# Mutating an antibody Fv against ribonuclease P protein component 1

The target is ribonuclease P protein component 1 from a Candidatus Woesearchaeota archaeon.

Target sequence: MEKNVDILRGEFIGKQVKALNKGTEGKIIDESKNSFLIRTKNNMKKRLLKQNALFELKLKSGNALIDGNSILMKPEDRIKIRKPAQRVPKI

Starting Fv, with heavy (HC) and light (LC) chains each numbered sequentially: VH: QVQLQQSGAELARPGASVKLSCKASGYTLTDRFTQWLKQRPGQGLEWIGAIYSSTDYIKFTQKFKDKATLTADKSSTTAYMQLSSLASEDSAVYYCARDGDGDVNFAYWGQGTTLTVSS VL: QAVVTQESALTTSPGETVTLTCRSSTGAVGESHGANWVQEKPDHLFTGLIGGTSNRAPGVPARFSGSLIGDKAALIITGAQTEDEAIYFCALWYNLQFVFGGGTKLTVL

Here is the predicted structure of the unmutated complex.
Amino acid sequence: MEKNVDILRGEFIGKQVKALNKGTEGKIIDESKNSFLIRTKNNMKKRLLKQNALFELKLKSGNALIDGNSILMKPEDRIKIRKPAQRVPKI
Amino acid sequence: QVQLQQSGAELARPGASVKLSCKASGYTLTDRFTQWLKQRPGQGLEWIGAIYSSTDYIKFTQKFKDKATLTADKSSTTAYMQLSSLASEDSAVYYCARDGDGDVNFAYWGQGTTLTVSS
Amino acid sequence: QAVVTQESALTTSPGETVTLTCRSSTGAVGESHGANWVQEKPDHLFTGLIGGTSNRAPGVPARFSGSLIGDKAALIITGAQTEDEAIYFCALWYNLQFVFGGGTKLTVL
């Protein structure tokens, strides 16, 4: 299982994400300071703002919950984060 | 048609606990927040917290994090809220609400459960 | 703590357009706050009207719309009807929580 800090330092492009407060989901195809660009299952591109979003990121090791406010930064800066992401409890 | 059916009225003594339920029916709801609200007479709505049914993600306001416990049973589409250490200020009507499609977060409402805490 | 503020009461007449507002103590209300509007009619009958600032719930009459106006979220009732007399709550999403306003009592005379 990946450590929480390793999740925040990892590459998000190519991973499945869902914005739980909006119900929007798709595969991340790009990331900026303020947003993800995702491709939905209907092959539509949508921009998900990070601010005030609760993201569920699907990983091999299990899903992770990410507070979008904690990642309001460029991807290059995100790899320097020291605080861990909040993890989804195992059921 | 979607319906949220809440459990019946509760009468409790100070210090006791109660467990309230909220069952969804009428169509398939997947990956939905079940949200809980409190309304005291003559007052507005207070958001207590929510549980996201597929992940058991739980969030409370600070006021309720030591008062309420949220659980869900995915097989029955039923969410539960347990209130502990009951006091007179816990007397209220408690509602559950669930999100609909997209970002309409309070699309469906239960009928409310009245809790009365009296000595 | 974020505080969400609404008008306590508004009065309108049938056929008029009325605007209810929803202000945040933390600054301007934006799309990321996902404003929701909820109607409470007598006997605790709650109905979700709007979410995500402007998205109407299925079955909600078209006279109800939502938007951002200035630094506030707004519920606009175009051509108010007598059955629109109710209490209207807004809720804003902050730091993974919803915060409700105190509600606006709309009277339609």

Every structure and outcome here is a model's prediction, not a laboratory measurement.

## 1. HC 57 and 103

The first mutant changes HC tyrosine 57 to arginine and HC aspartate 103 to asparagine. The starting baseline has no reliable placement on the target, so neither residue has known partners. Predicted affinity is lower. The mutant is also unplaced, leaving no contacts to explain why.

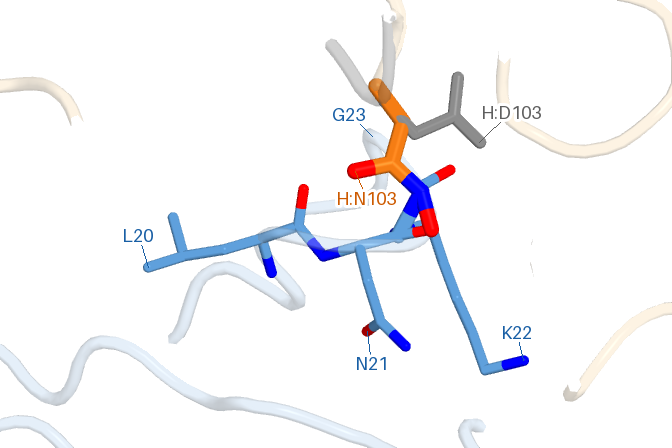
HC aspartate 103 (gray) to asparagine (orange) with target Leu20 to Gly23 (blue), the old binder overlaid on the new pose. Here and below, any dashes link polar atoms that lie close in one sampled model; a bond that most other predictions lack is treated as absent in the text.

## 2. HC 31, 33 and 56; LC 32

From the same unplaced baseline come HC aspartate 31 to asparagine, HC phenylalanine 33 to tryptophan, HC aspartate 56 to asparagine and LC serine 32 to valine. This mutant is inferior by the score. Its docking stays uncertain, so the cause is unclear.

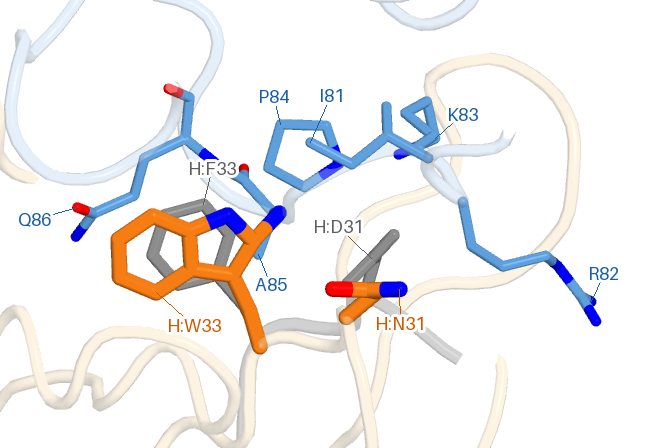
HC phenylalanine 33 to tryptophan and aspartate 31 to asparagine with target Ile81 to Gln86, the old binder overlaid on the new pose.

## 3. HC 55 and 105

HC threonine 55 to glutamine accompanies HC asparagine 105 to leucine, again with no established contacts. The pair is expected to help and becomes the baseline.

A defined pose appears. HC Gln55, in CDR-H2, rests against target Ala64 and Leu65 and hydrogen-bonds to the latter's backbone. HC Leu105, in CDR-H3, grazes target Leu20, a plausible nonpolar match. Either could be responsible.

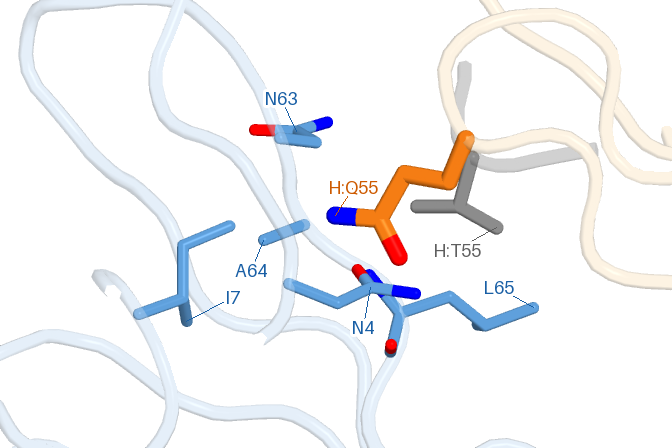
HC threonine 55 to glutamine with target Asn4, Ala64 and Leu65, the old binder overlaid on the new pose.

## 4. HC 103; LC 32

The mutations are HC aspartate 103 to serine and LC serine 32 to alanine. The aspartate lies against target Gly23, while LC Ser32, in CDR-L1, hydrogen-bonds through its backbone to target Asn21. Predicted affinity rises, and both are kept.

Both contacts persist, so they do not explain the gain. A backbone bond, at least, needs no serine hydroxyl.

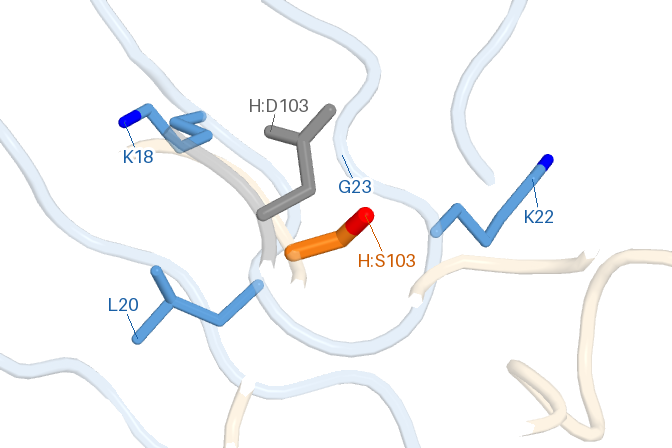
HC aspartate 103 to serine with target Lys18, Leu20, Lys22 and Gly23.

## 5. HC 33; LC 94

Next are HC phenylalanine 33 to leucine and LC tyrosine 94 to aspartate. The CDR-H1 phenylalanine meets target Leu20, Leu54 and Leu65; the CDR-L3 tyrosine has no lasting partner. The mutant is superior by the score and replaces the baseline.

HC Leu33 only brushes target Leu65, and LC Asp94 brushes target Asn52. However, HC Tyr52 now reaches target Asn63, HC Leu105 settles onto target Leu20, and HC Ser103 hydrogen-bonds to that leucine's backbone. Removing bulk may let neighboring loops sit closer.

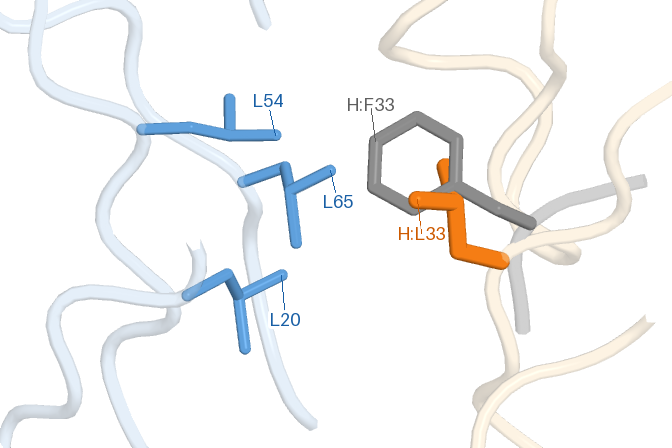
HC phenylalanine 33 to leucine with target Leu20, Leu54 and Leu65.

## 6. HC 54, 56, 57 and 105

This mutant combines HC serine 54 to asparagine, aspartate 56 to arginine, tyrosine 57 to leucine and leucine 105 to lysine. HC Ser54 makes no consistent contact, and HC Asp56 skims target Ala64 and Leu65. HC Tyr57 covers target Leu54 and Leu65, and HC Leu105 covers target Leu20.

Predicted affinity falls sharply, and the pose becomes unreliable. Losing a ring and putting charge against a leucine are plausible causes, though neither is isolated.

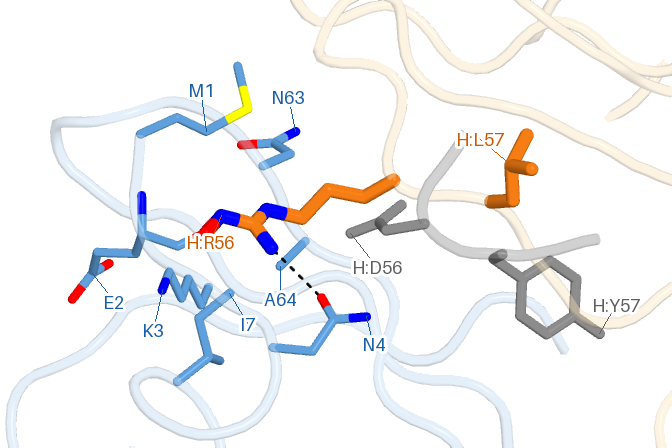
HC aspartate 56 to arginine and tyrosine 57 to leucine with target Met1 to Asn4, Asn63 and Ala64.

## 7. HC 52; LC 32

HC tyrosine 52 to phenylalanine is paired with LC alanine 32 to glycine. The CDR-H2 tyrosine hydrogen-bonds to target Glu56 and lies along Asn63, Ala64 and Leu65. The alanine's backbone bonds to target Asn21.

The pair is expected to hurt badly, and no dependable pose remains. Phenylalanine lacks the hydroxyl that suits a carboxylate, while glycine may loosen CDR-L1.

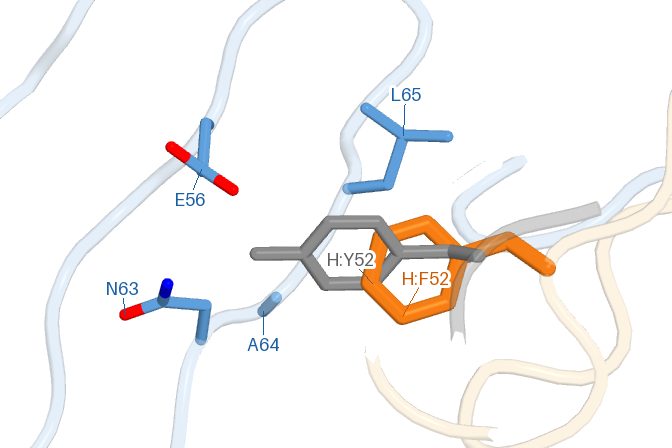
HC tyrosine 52 to phenylalanine with target Glu56 and Asn63 to Leu65.

## 8. HC 52; LC 95

Here HC tyrosine 52 to glycine joins LC asparagine 95 to histidine. The tyrosine holds target Glu56 and Asn63 to Leu65, and the asparagine's backbone bonds to target Asn52.

By the score, the mutant is far inferior and cannot be placed with confidence. Glycine removes both ring and hydroxyl, a likely cost, although the histidine may contribute.

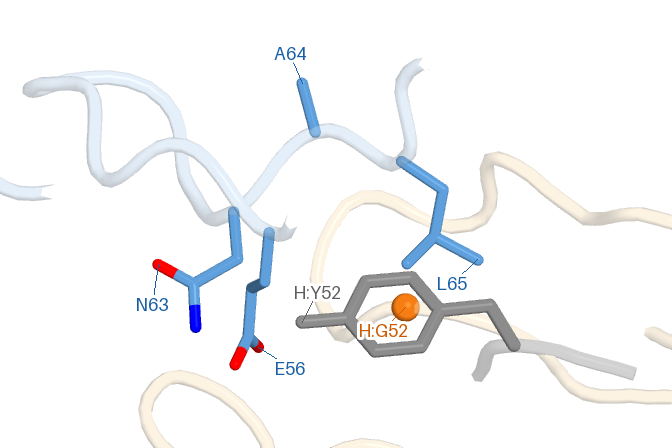
HC tyrosine 52 to glycine with target Glu56 and Asn63 to Leu65.

## 9. HC 99; LC 34

The mutations are HC aspartate 99 to isoleucine and LC glycine 34 to aspartate. HC Asp99, in CDR-H3, sits near the similarly charged target Glu56; the CDR-L1 glycine just reaches target Asn21. Predicted affinity is essentially unchanged, so the baseline stands.

In a different pose, HC Ile99 grazes target Leu20 and Gly23, while LC Asp34 hydrogen-bonds to target Asn21 and forms a salt bridge with Lys22. Repositioning may offset these attractive contacts.

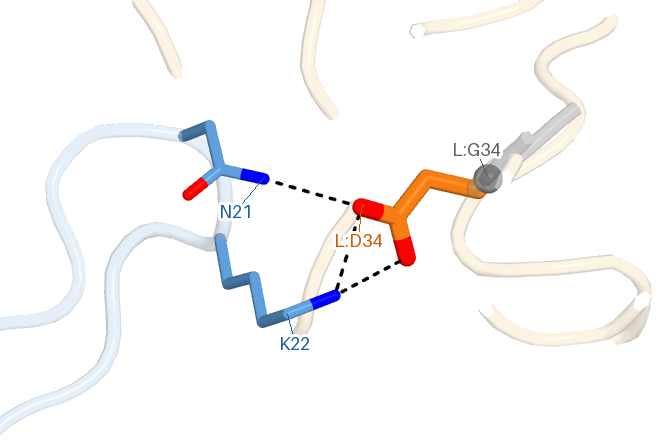
LC glycine 34 to aspartate with target Asn21 and Lys22, the old binder overlaid on the new pose.

## 10. HC 57; LC 96

HC tyrosine 57 to phenylalanine comes with LC leucine 96 to methionine. The tyrosine covers target Leu54 and Leu65. The CDR-L3 leucine leans on target Asn52 and Asp67, its backbone bonding to the former. Together they are expected to help, and both carry forward.

Both replacements keep their packing, though the backbone bond disappears. HC Gln55 gains hydrogen bonds to target Asn4 and the Leu65 backbone. Phenylalanine may suit the leucine patch better, and flexible methionine may fit more easily.

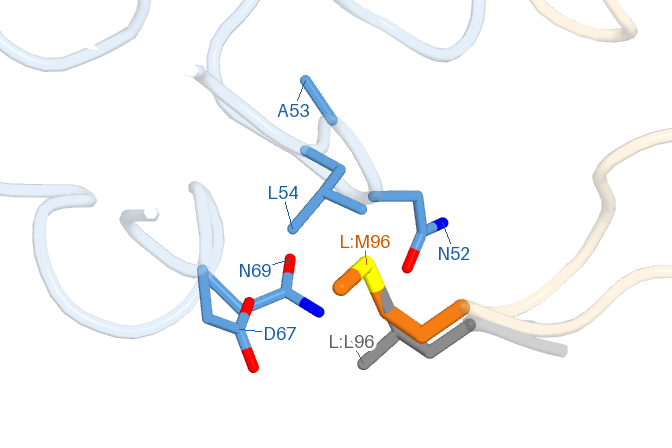
LC leucine 96 to methionine with target Asn52, Leu54 and Asp67.

## 11. HC 99; LC 96

HC aspartate 99 to isoleucine is now combined with LC methionine 96 to leucine. The aspartate has no regular partner, whereas the methionine spans target Asn52 and Asp67. Predicted affinity is much lower.

HC Ile99 meets target Leu20, but LC Leu96 retains only target Asn52. Since the isoleucine was tolerated in mutant 9, losing methionine's reach is a reasonable suspect, though the backgrounds differ.

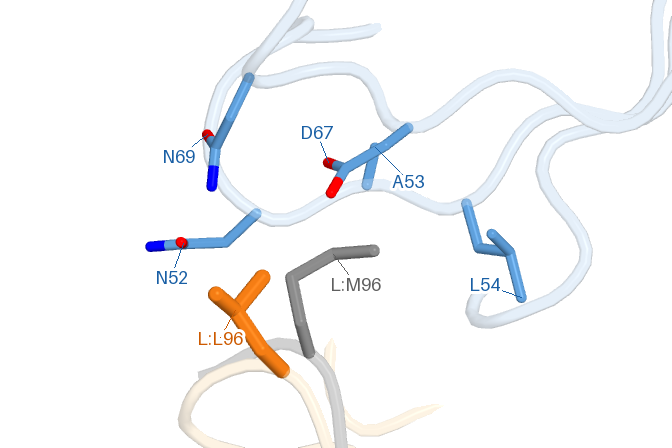
LC methionine 96 to leucine with target Asn52, Leu54 and Asp67.

## 12. HC 52 and 105; LC 32 and 93

This mutant carries HC tyrosine 52 to arginine, HC leucine 105 to serine, LC alanine 32 to aspartate and LC tryptophan 93 to proline. The first three contact target Glu56 with Asn63 and Leu65, Leu20, and Asn21, respectively. The CDR-L3 tryptophan lies against target Asn21 and Leu54 and hydrogen-bonds to the Asn52 backbone.

The result is far inferior by the score, with no trustworthy pose. Removing two aromatics and a leucine probably strips too much packing.

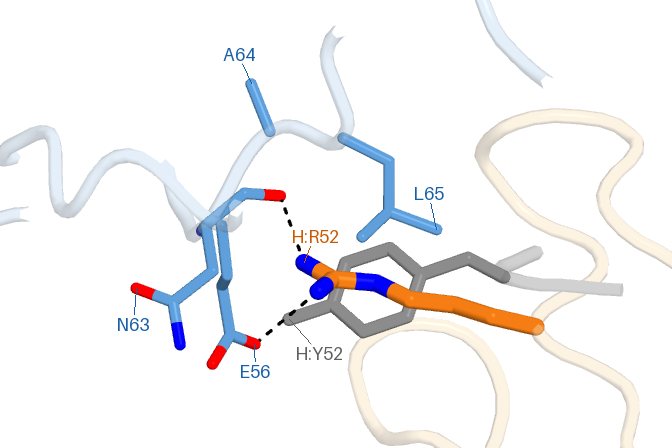
HC tyrosine 52 to arginine with target Glu56 and Asn63 to Leu65.

## 13. HC 56 and 99

HC aspartate 56 to glycine and HC aspartate 99 to isoleucine replace residues without persistent target contacts. The combination is expected to hurt.

Neither replacement finds a partner. HC Tyr52 loses its bond to target Glu56, and HC Gln55 lets go of target Asn4. The effect seems indirect, perhaps through a more flexible CDR-H2.

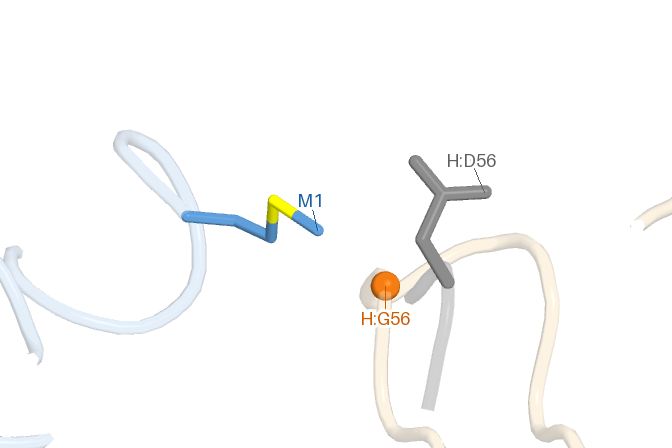
HC aspartate 56 to glycine with target Met1.

## 14. HC 55 and 103

The mutations are HC glutamine 55 to leucine and HC serine 103 to histidine. The glutamine contacts target Asn4, Ala64 and Leu65, with hydrogen bonds to Asn4 and the Leu65 backbone. The serine lies against target Gly23. Predicted affinity drops steeply.

The pose shifts: HC Leu55 disengages, while HC His103 touches target Lys18 and Gly23. Leucine's side chain cannot hydrogen-bond, and histidine's bulk may displace CDR-H3.

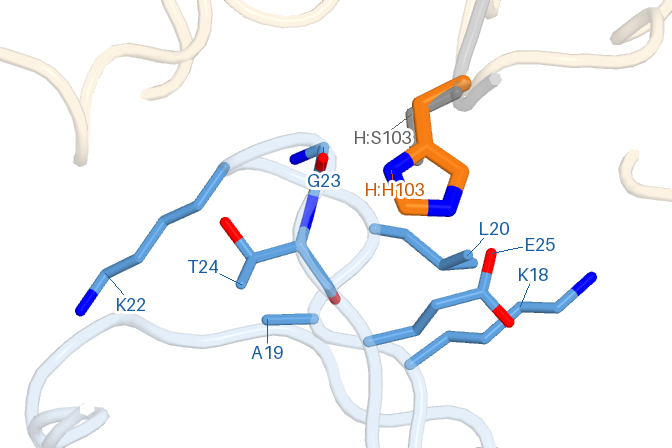
HC serine 103 to histidine with target Lys18, Leu20 and Gly23.

## 15. HC 52; LC 93

HC tyrosine 52 to tryptophan is tested with LC tryptophan 93 to tyrosine. The former engages target Glu56, Asn63 and Leu65, the latter target Asn21, Asn52 and Leu54.

The swap is expected to hurt greatly, and the docking becomes uncertain. Aromatic character alone seems insufficient; ring size and donor position probably matter at one or both sites.

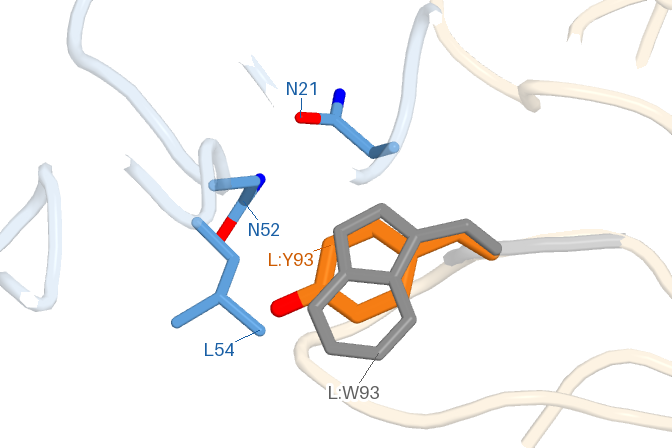
LC tryptophan 93 to tyrosine with target Asn21, Asn52 and Leu54, the mutant overlaid on the earlier pose.

## 16. HC 57 and 103

HC phenylalanine 57 to tyrosine and HC serine 103 to aspartate restore starting residues. The phenylalanine covers target Leu54 and Leu65, and the serine meets target Gly23. The mutant is far inferior by the score and lacks a reliable pose.

Burying extra polar groups may be costly. Yet both restored residues were present when mutant 3 docked, so context evidently matters.

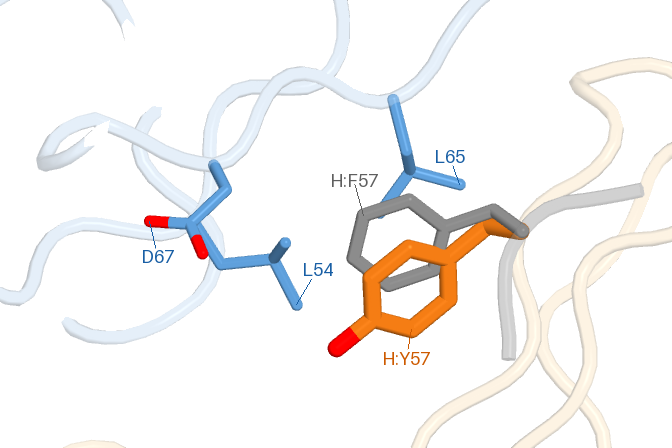
HC phenylalanine 57 to tyrosine with target Leu54, Leu65 and Asp67, the mutant overlaid on the earlier pose.

## 17. HC 55, 101 and 104; LC 95

The mutations are HC glutamine 55 to threonine, HC aspartate 101 to asparagine, HC valine 104 to proline and LC asparagine 95 to lysine. The glutamine engages target Asn4, Ala64 and Leu65. The two CDR-H3 residues have no stable partners, and LC Asn95 skims target Asn52. Predicted affinity is higher, and all four are kept.

HC Thr55 bonds to the target Leu65 backbone, touches Ala64 and reaches Asn4 through its own backbone, so glutamine is not essential. HC Asn101 adds a backbone bond to target Lys18. HC Pro104 makes no contact but may stiffen the loop, and LC Lys95 still skims target Asn52. Elsewhere, HC Tyr52 packs against target Glu56, and LC Asn55 bonds to the target Gly23 backbone. No single mutation can take the credit.

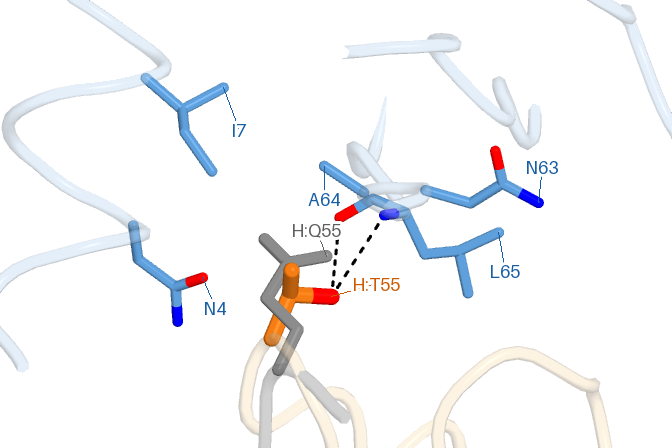
HC glutamine 55 to threonine with target Asn4, Ala64 and Leu65.

## What the predictions favor

Mutant 17 is the overall best, with a confidently modelled interface and far higher predicted affinity than the start.

Final sequence: VH: QVQLQQSGAELARPGASVKLSCKASGYTLTDRLTQWLKQRPGQGLEWIGAIYSSTDFIKFTQKFKDKATLTADKSSTTAYMQLSSLASEDSAVYYCARDGNGSPLFAYWGQGTTLTVSS VL: QAVVTQESALTTSPGETVTLTCRSSTGAVGEAHGANWVQEKPDHLFTGLIGGTSNRAPGVPARFSGSLIGDKAALIITGAQTEDEAIYFCALWDKMQFVFGGGTKLTVL

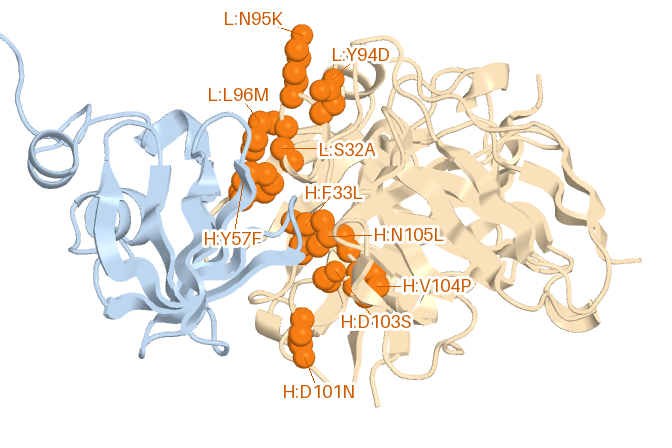
The final complex, with the target pale blue, the binder pale orange and side chains differing from the start as orange spheres.

The predictions favor nonpolar cover for the target's leucines: HC Phe57 on Leu54 and Leu65, HC Leu105 on Leu20, and LC Trp93 on Leu54, where it also bonds to the Asn52 backbone. HC Tyr52 supplies a ring along target Asn63 to Leu65 and a hydroxyl for Glu56. Every mutant replacing it fares far worse, though always with other mutations.

Around this core, HC 55 suits a polar hydrogen-bonding side chain, and LC 96 a flexible methionine spanning target Asn52 and Asp67. Small residues suit HC 103 and LC 32. The backbones of LC Ala32 and Gly34 hold target Asn21. Salt bridges join LC Glu31 to target Lys22 and HC Arg32 to target Glu56, although that arginine also lies near the positive target Lys18.

The predictions argue against replacing HC Tyr52 or LC Trp93, putting polar residues at HC 105, enlarging HC 103 and adding glycine to CDR-H2. Because mutations always come in groups, each of these preferences remains an inference.